A phenylalanine projecting from a loop, beside another phenylalanine and close to several helices, was the most distinctive residue of this binding site. The target was an antitoxin Xre/MbcA/ParS-like toxin-binding domain-containing protein from Sphingobacteriaceae, and the binder was a nanobody of 116 residues. All structures were modeled, so every effect on binding is a prediction rather than a measurement.

Target sequence: MTIAQANLLKTIPSRVDTNITLGMIKADKVGPQHLQAIKDLTLFNDEKISDWLDISVKTFRSYKKPHSIIKARIKEHAVMALSLIKHGIEVFGTNENFATWLEKENFFFDKKAPIEFMDTHSGIKFIDDRLTGIEYGDNA

Starting nanobody: QLQLVESGGGLVQAGGSLRLSCTASGSTGIMGWFRQGPGKEREFVAYIIVYDGSTYYADSVKGRFTISRDNAKNTLYLQMNSLKSEDTAVYYCAAITRADPMNEVWGKGTRVTVSS

Folding the sequences together gives this model.
């Protein structure tokens, strides 16, 4: 993780939070750097990220350009994904470990890789709830 | 190293009930039941998020099976009602832990046979 990525993540909630996400969108605080950060932190290619954002590769590449106008739906998805990544780093220690876990088939995800659930907001929340469960354990 | 020990399997008539138990030797985070029928791949049955008690079920068992946990005994249960021949399987307890979230921990399994 670079210094720029770490600074960007400081502005992102460490849990999926719709109120904070909406506030960031309304304040125009979500832009191309957020889409680039998703790519850099997950190590996924443009085609994979475009698929679960439900946009074309061309549109995804356009959204990473400075001063791009990004649809609100994509801004919301990006903040939610970054919140999940931030939480995943806290649980797994590194973005590389979390990205590896996202791509591994998992019996607790019906033998699917957790990343297959990132194409919806409900799917991201589903993953995030499991991260919380792992984080809290059985209580002290 | 965390150990999971299942018990309670056996032979039961179709329409009958059986309760499985899984005792954990240490801390967990998410615990679940999985099963493998003859000639089939291992499949999800149910799991529980320990800290808040949230439960999740495979569609094939919803309304018939109930997952629960006794925190004092560190024991996971699966109450299986209205059993069918298709429920015949080895049932495995599994956990994802805070200590090693990259790797699930598995029990050795307990056999359930449902006779018609």

Residues are numbered sequentially along each chain, not by an antibody scheme. That phenylalanine, target Phe108, was surrounded by binder Ile30, Phe34, Tyr47, Ala94, Ile96 and Glu104. Near the target's C terminus, Asp138 formed hydrogen bonds with binder Thr28 and a salt bridge with binder Arg69. Each design was made from and compared with the template, meaning the best design so far, initially the starting nanobody.

As a result of Ile96Asp, much of the predicted affinity toward the target was lost. The isoleucine, in the third binding loop (CDR3), had rested against target Phe108 and Ile134. The variant could not be placed reliably on the target, but a short, charged side chain would plausibly be costly to bury between these nonpolar groups.

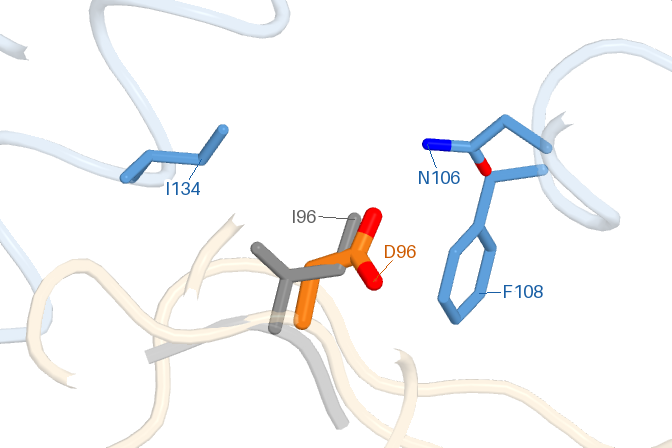
Ile96Asp is shown with the old side chain in gray, the new one in orange, and target Asn106, Phe108 and Ile134 in blue. Each close-up shows one of several predicted models, with close polar atoms joined by dashes; a bond that most other predictions lack is treated as absent in the text.

When Ile96Asn was introduced into the template, modeled binding was weakened. Asparagine still touched target Phe108 and Ile134, and binder Val50 gained a contact with target Gly137. Keeping the same neighbors was not enough, probably because the short side chain held a polar amide where hydrocarbon had been.

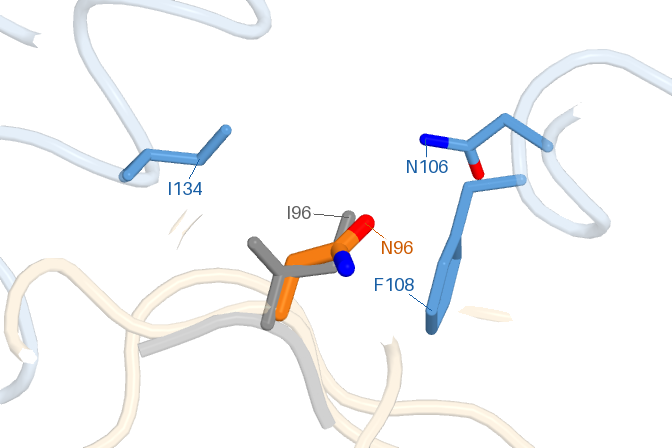
Ile96Asn is shown with target Asn106, Phe108 and Ile134.

The Met102Thr variant was predicted to bind the target far worse. This CDR3 methionine had reached among target Phe92, Asn97, Thr100 and Trp101, of which threonine retained only Trp101. New contacts nearby, including hydrogen bonds to target Lys104, did not compensate, and binder Thr28 lost its bonds to target Asp138. The smaller side chain probably left a pocket underfilled and let the binder shift.

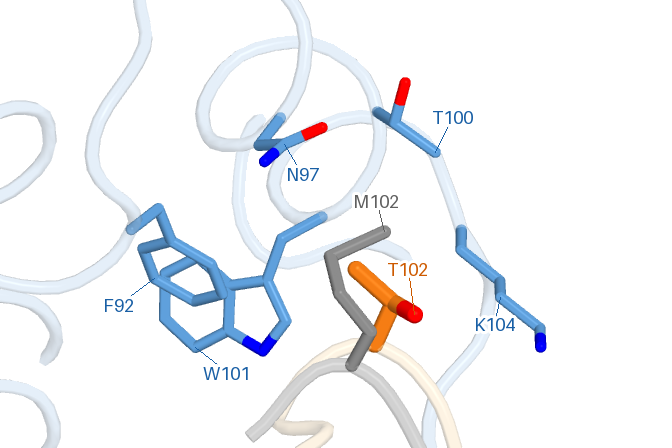
Met102Thr is shown with target Phe92, Asn97, Thr100, Trp101 and Lys104.

Thr28Arg likely disfavored complex formation. In the first binding loop (CDR1), threonine had hydrogen-bonded to target Asp138 through both backbone and side chain. Arginine replaced this network with a salt bridge, and binder Tyr51 lost contact with target Gly133. A charge pair on a flexible side chain was apparently worth less than closely fitted hydrogen bonds.

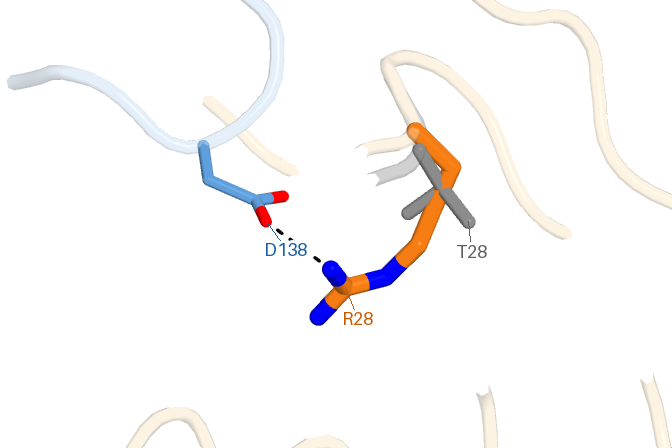
Thr28Arg is shown with target Asp138.

As a result of Arg98Tyr, computed affinity fell sharply. The CDR3 arginine had donated a hydrogen bond to the backbone of target Val91 and lain against Glu135. Tyrosine touched Val91, Ile134 and Glu135 but lacked that bond, and the bonds between binder Thr28 and target Asp138 also disappeared. Added packing seemed a poor exchange for these polar links.

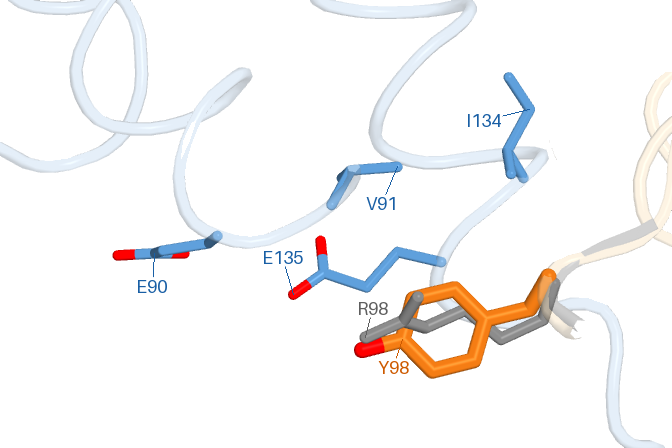
Arg98Tyr is shown with target Glu90, Val91, Ile134 and Glu135.

When Ile96Glu was introduced, predicted binding was left essentially unchanged, and the template kept its isoleucine. Glutamate preserved the packing against target Phe108 and Ile134 and added a hydrogen bond to Asn106, while binder Phe44 met target Asp110. Being one methylene longer than aspartate or asparagine, it could presumably cover the nonpolar patch while carrying its polar end to a partner.

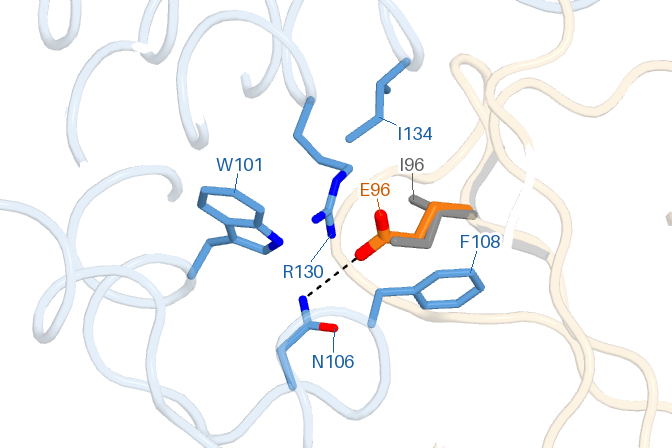
Ile96Glu is shown with target Trp101, Asn106, Phe108, Arg130 and Ile134.

The Tyr51Pro variant was expected to bind the target worse. In the second binding loop (CDR2), tyrosine had covered target Thr132, Gly133 and Tyr136, whereas proline missed Thr132. Other binder residues picked up packing, but Thr28 lost its hydrogen bonds to target Asp138. Either the smaller ring or its constraint on the backbone could have been responsible.

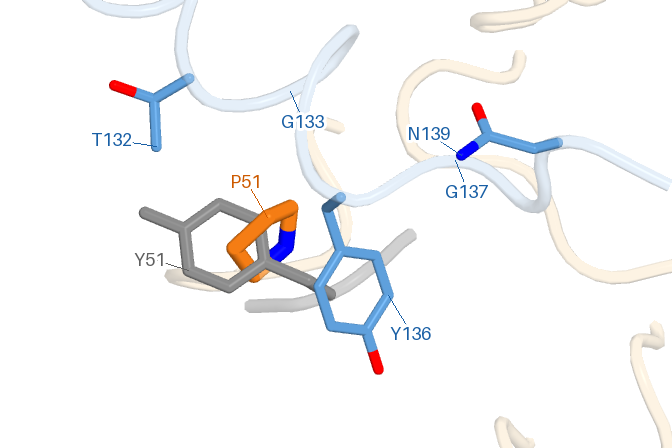
Tyr51Pro is shown with target Thr132, Gly133, Tyr136, Gly137 and Asn139.

Gly32Ser was predicted to disfavor complex formation strongly. The glycine, on the strand leaving CDR1, had only grazed target Phe108, and the serine variant gave no dependable model of the complex. Contacts therefore could not explain the result, although glycine may have left space that the aromatic ring needed.

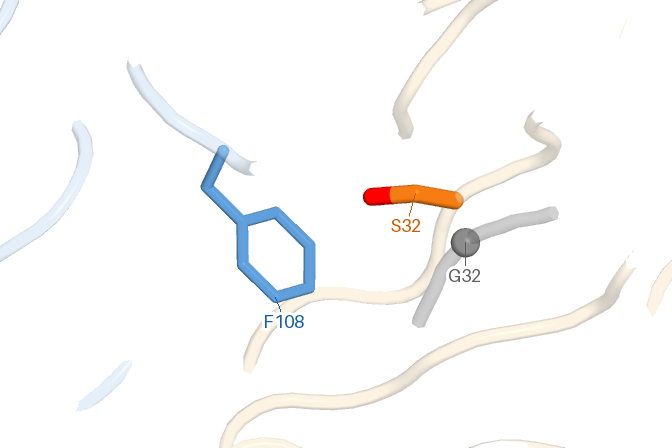
Gly32Ser is shown with target Phe108.

As a result of Gly32Leu, a great deal of modeled affinity was lost. Leucine made fuller contact with target Phe108 than glycine had, but binder Phe34 lost its own contact with that ring. Binder Ile30 also parted from target Arg130, and the Thr28 side chain lost its bond to target Asp138. The added bulk appeared to disturb the surrounding fit.

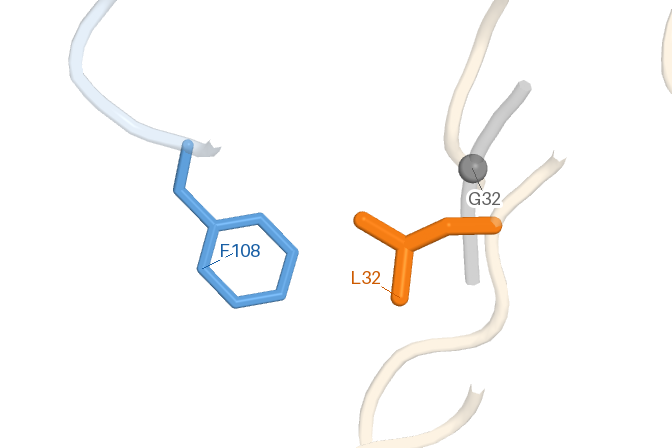
Gly32Leu is shown with target Phe108.

When Tyr56Asp was introduced into the template, computed binding stayed about the same, and the substitution was not kept. The tyrosine, just beyond the CDR2 turn, had leaned on target Arg130, while aspartate found no lasting partner despite its complementary charge. Elsewhere, binder Asn103 and Glu104 gained hydrogen bonds to target Lys104 and the Phe107 backbone, respectively. Either the tyrosine contributed little or these gains offset its removal.

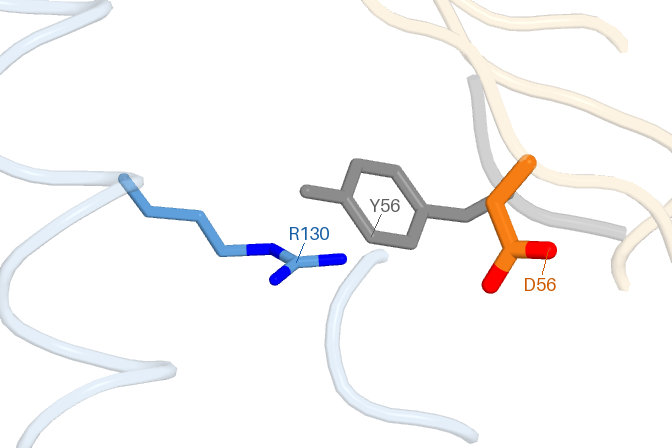
Tyr56Asp is shown with target Arg130.

The Met102Phe variant was predicted to bind less well. Phenylalanine retained the contacts with target Phe92, Asn97, Thr100 and Trp101, and CDR3 gained hydrogen bonds to target Lys104 and the Phe107 backbone. The contacts alone did not explain the decline. A rigid ring may simply have fitted this pocket less comfortably than flexible methionine.

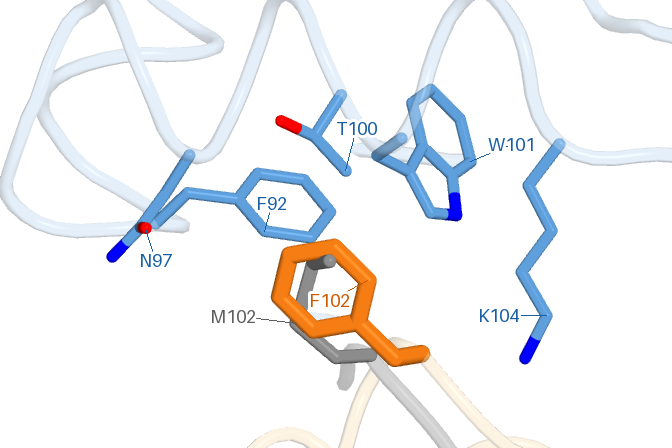
Met102Phe is shown with target Phe92, Asn97, Thr100, Trp101 and Lys104.

Gly32Ala likely disfavored complex formation. Alanine made no persistent contact with the target, and binder Ala94 lost its contact with target Phe108. The penalty was milder than for serine or leucine, but together these substitutions suggested that even a methyl group crowded the space around the ring.

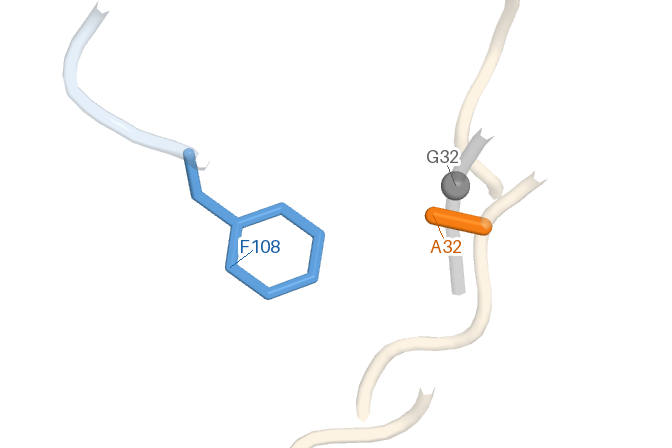
Gly32Ala is shown with target Phe108.

As a result of Gly29Glu, predicted affinity dropped steeply. This CDR1 glycine had lightly brushed target Gly133, Gly137 and Asp138. No trustworthy arrangement emerged for the variant, so the cause remained uncertain. A side chain may have obstructed the loop's close approach, with charge repulsion from Asp138 perhaps adding to the cost.

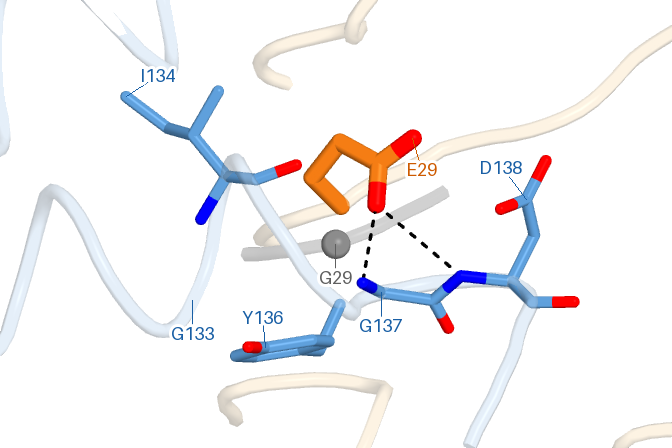
Gly29Glu is shown with target Gly133, Ile134, Tyr136, Gly137 and Asp138.

When Ser27Asp was introduced, modeled binding was improved, and this design became the template. The CDR1 serine had scarcely reached target Asp138, whereas aspartate lay against it and hydrogen-bonded to its backbone. Binder Pro101 gained contact with target Ile134, although binder Thr28 lost its backbone-to-backbone bond with Asp138 and binder Arg98 its packing against target Glu135. The new interactions apparently outweighed both these losses and the closeness of two negative charges.

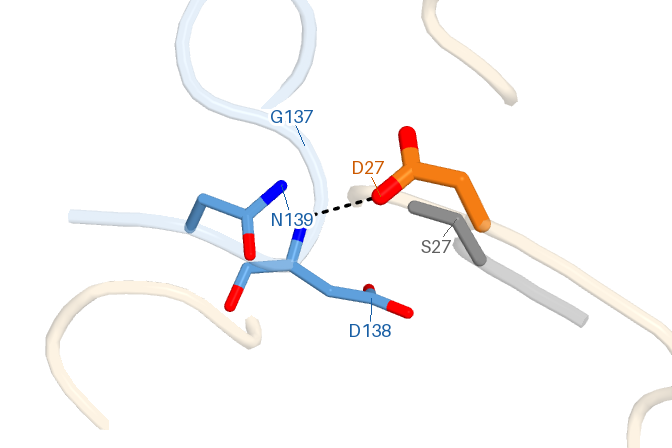
Ser27Asp is shown with target Gly137, Asp138 and Asn139.

The Gly26Tyr variant was expected to bind far worse than the new template. Where glycine had only skimmed target Asp138, tyrosine packed against Asp138 and Ala140. However, binder Asp27 changed how it bonded to Asp138, the Thr28 side chain lost its bond there, and Ile30 left target Ile134. Although binder Arg98 regained target Glu135, accommodating the ring probably distorted CDR1.

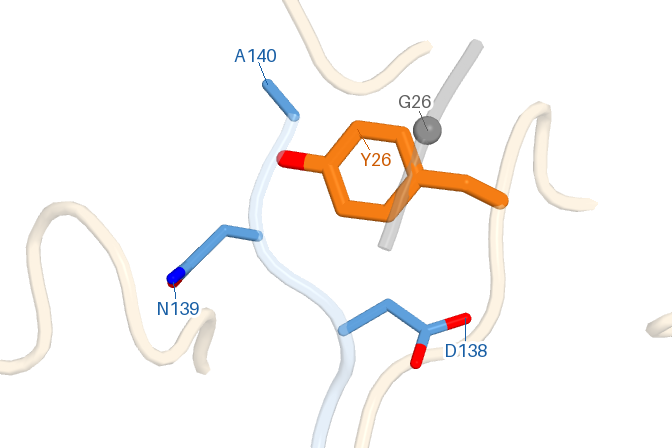
Gly26Tyr is shown with target Asp138, Asn139 and Ala140.

Glu104Asn likely favored complex formation, and it joined Ser27Asp in the template. Near the end of CDR3, glutamate had rested against target Phe108. Asparagine kept that contact and added a hydrogen bond to target Asn106. A neutral amide, able to both donate and accept hydrogen bonds, plausibly suited the edge of this aromatic patch better than a carboxylate.

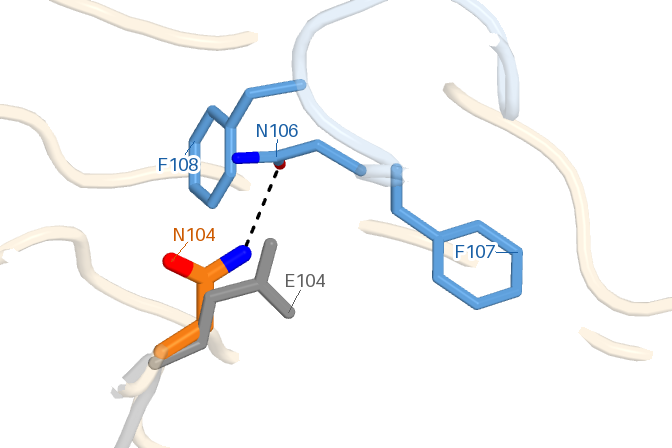
Glu104Asn is shown with target Asn106, Phe107 and Phe108.

As a result of Gly29Asn, computed affinity was greatly reduced. In the template, the glycine backbone had hydrogen-bonded to target Asp138. Asparagine instead bonded to the backbone of target Ile134 and touched Ile134 and Gly137, while binder Asp27 and Thr28 lost their hydrogen bonds to Asp138. Renewed contacts of binder Arg98 with target Val91 and Glu135 did not compensate. As with glutamate, the side chain seemed incompatible with the close fit of CDR1.

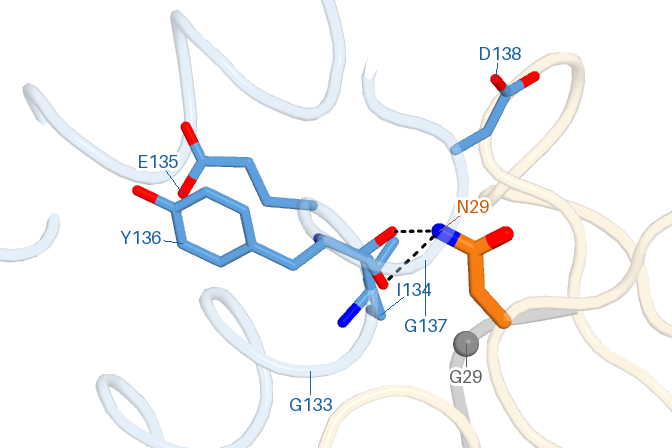
Gly29Asn is shown with target Gly133, Ile134, Glu135, Tyr136, Gly137 and Asp138.

The best design overall was Ser27Asp/Glu104Asn. Its interface was modeled with confidence, and it was predicted to bind far better than the starting nanobody.

Final nanobody: QLQLVESGGGLVQAGGSLRLSCTASGDTGIMGWFRQGPGKEREFVAYIIVYDGSTYYADSVKGRFTISRDNAKNTLYLQMNSLKSEDTAVYYCAAITRADPMNNVWGKGTRVTVSS

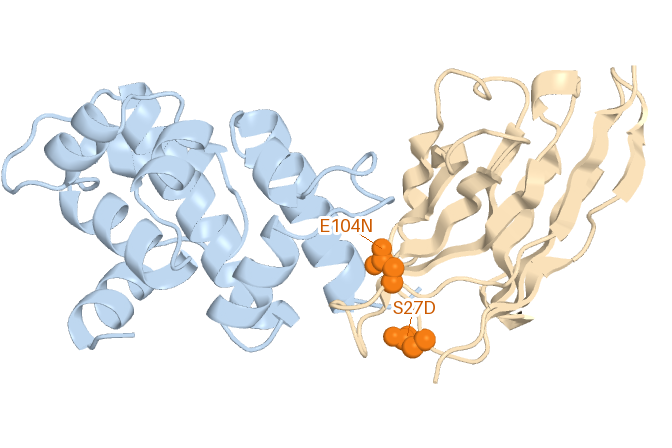
The whole final complex is shown with the target in pale blue, the binder in pale orange and the Ser27Asp/Glu104Asn side chains as orange spheres.

The predictions favored a binder that enclosed target Phe108 with nonpolar and aromatic side chains at positions 30, 34, 47, 94 and 96, while glycine at 32 left room. Position 96 accepted isoleucine or the longer glutamate, but not the short polar aspartate or asparagine. At the rim, asparagine at 104 was preferred, pairing with target Asn106. Flexible methionine at 102 suited the pocket beside target Phe92 and Trp101, and binder Arg98 and Tyr51 were better retained, whereas Tyr56 could be exchanged for aspartate.

Around target Asp138, the predictions favored close hydrogen bonding from binder Asp27, Thr28 and the Gly29 backbone over a simple pairing of opposite charges at position 28. The changes to avoid were added side chains at glycines 26, 29 and 32, and substitutions that gained local contacts at the expense of the hydrogen bonds between CDR1 and Asp138.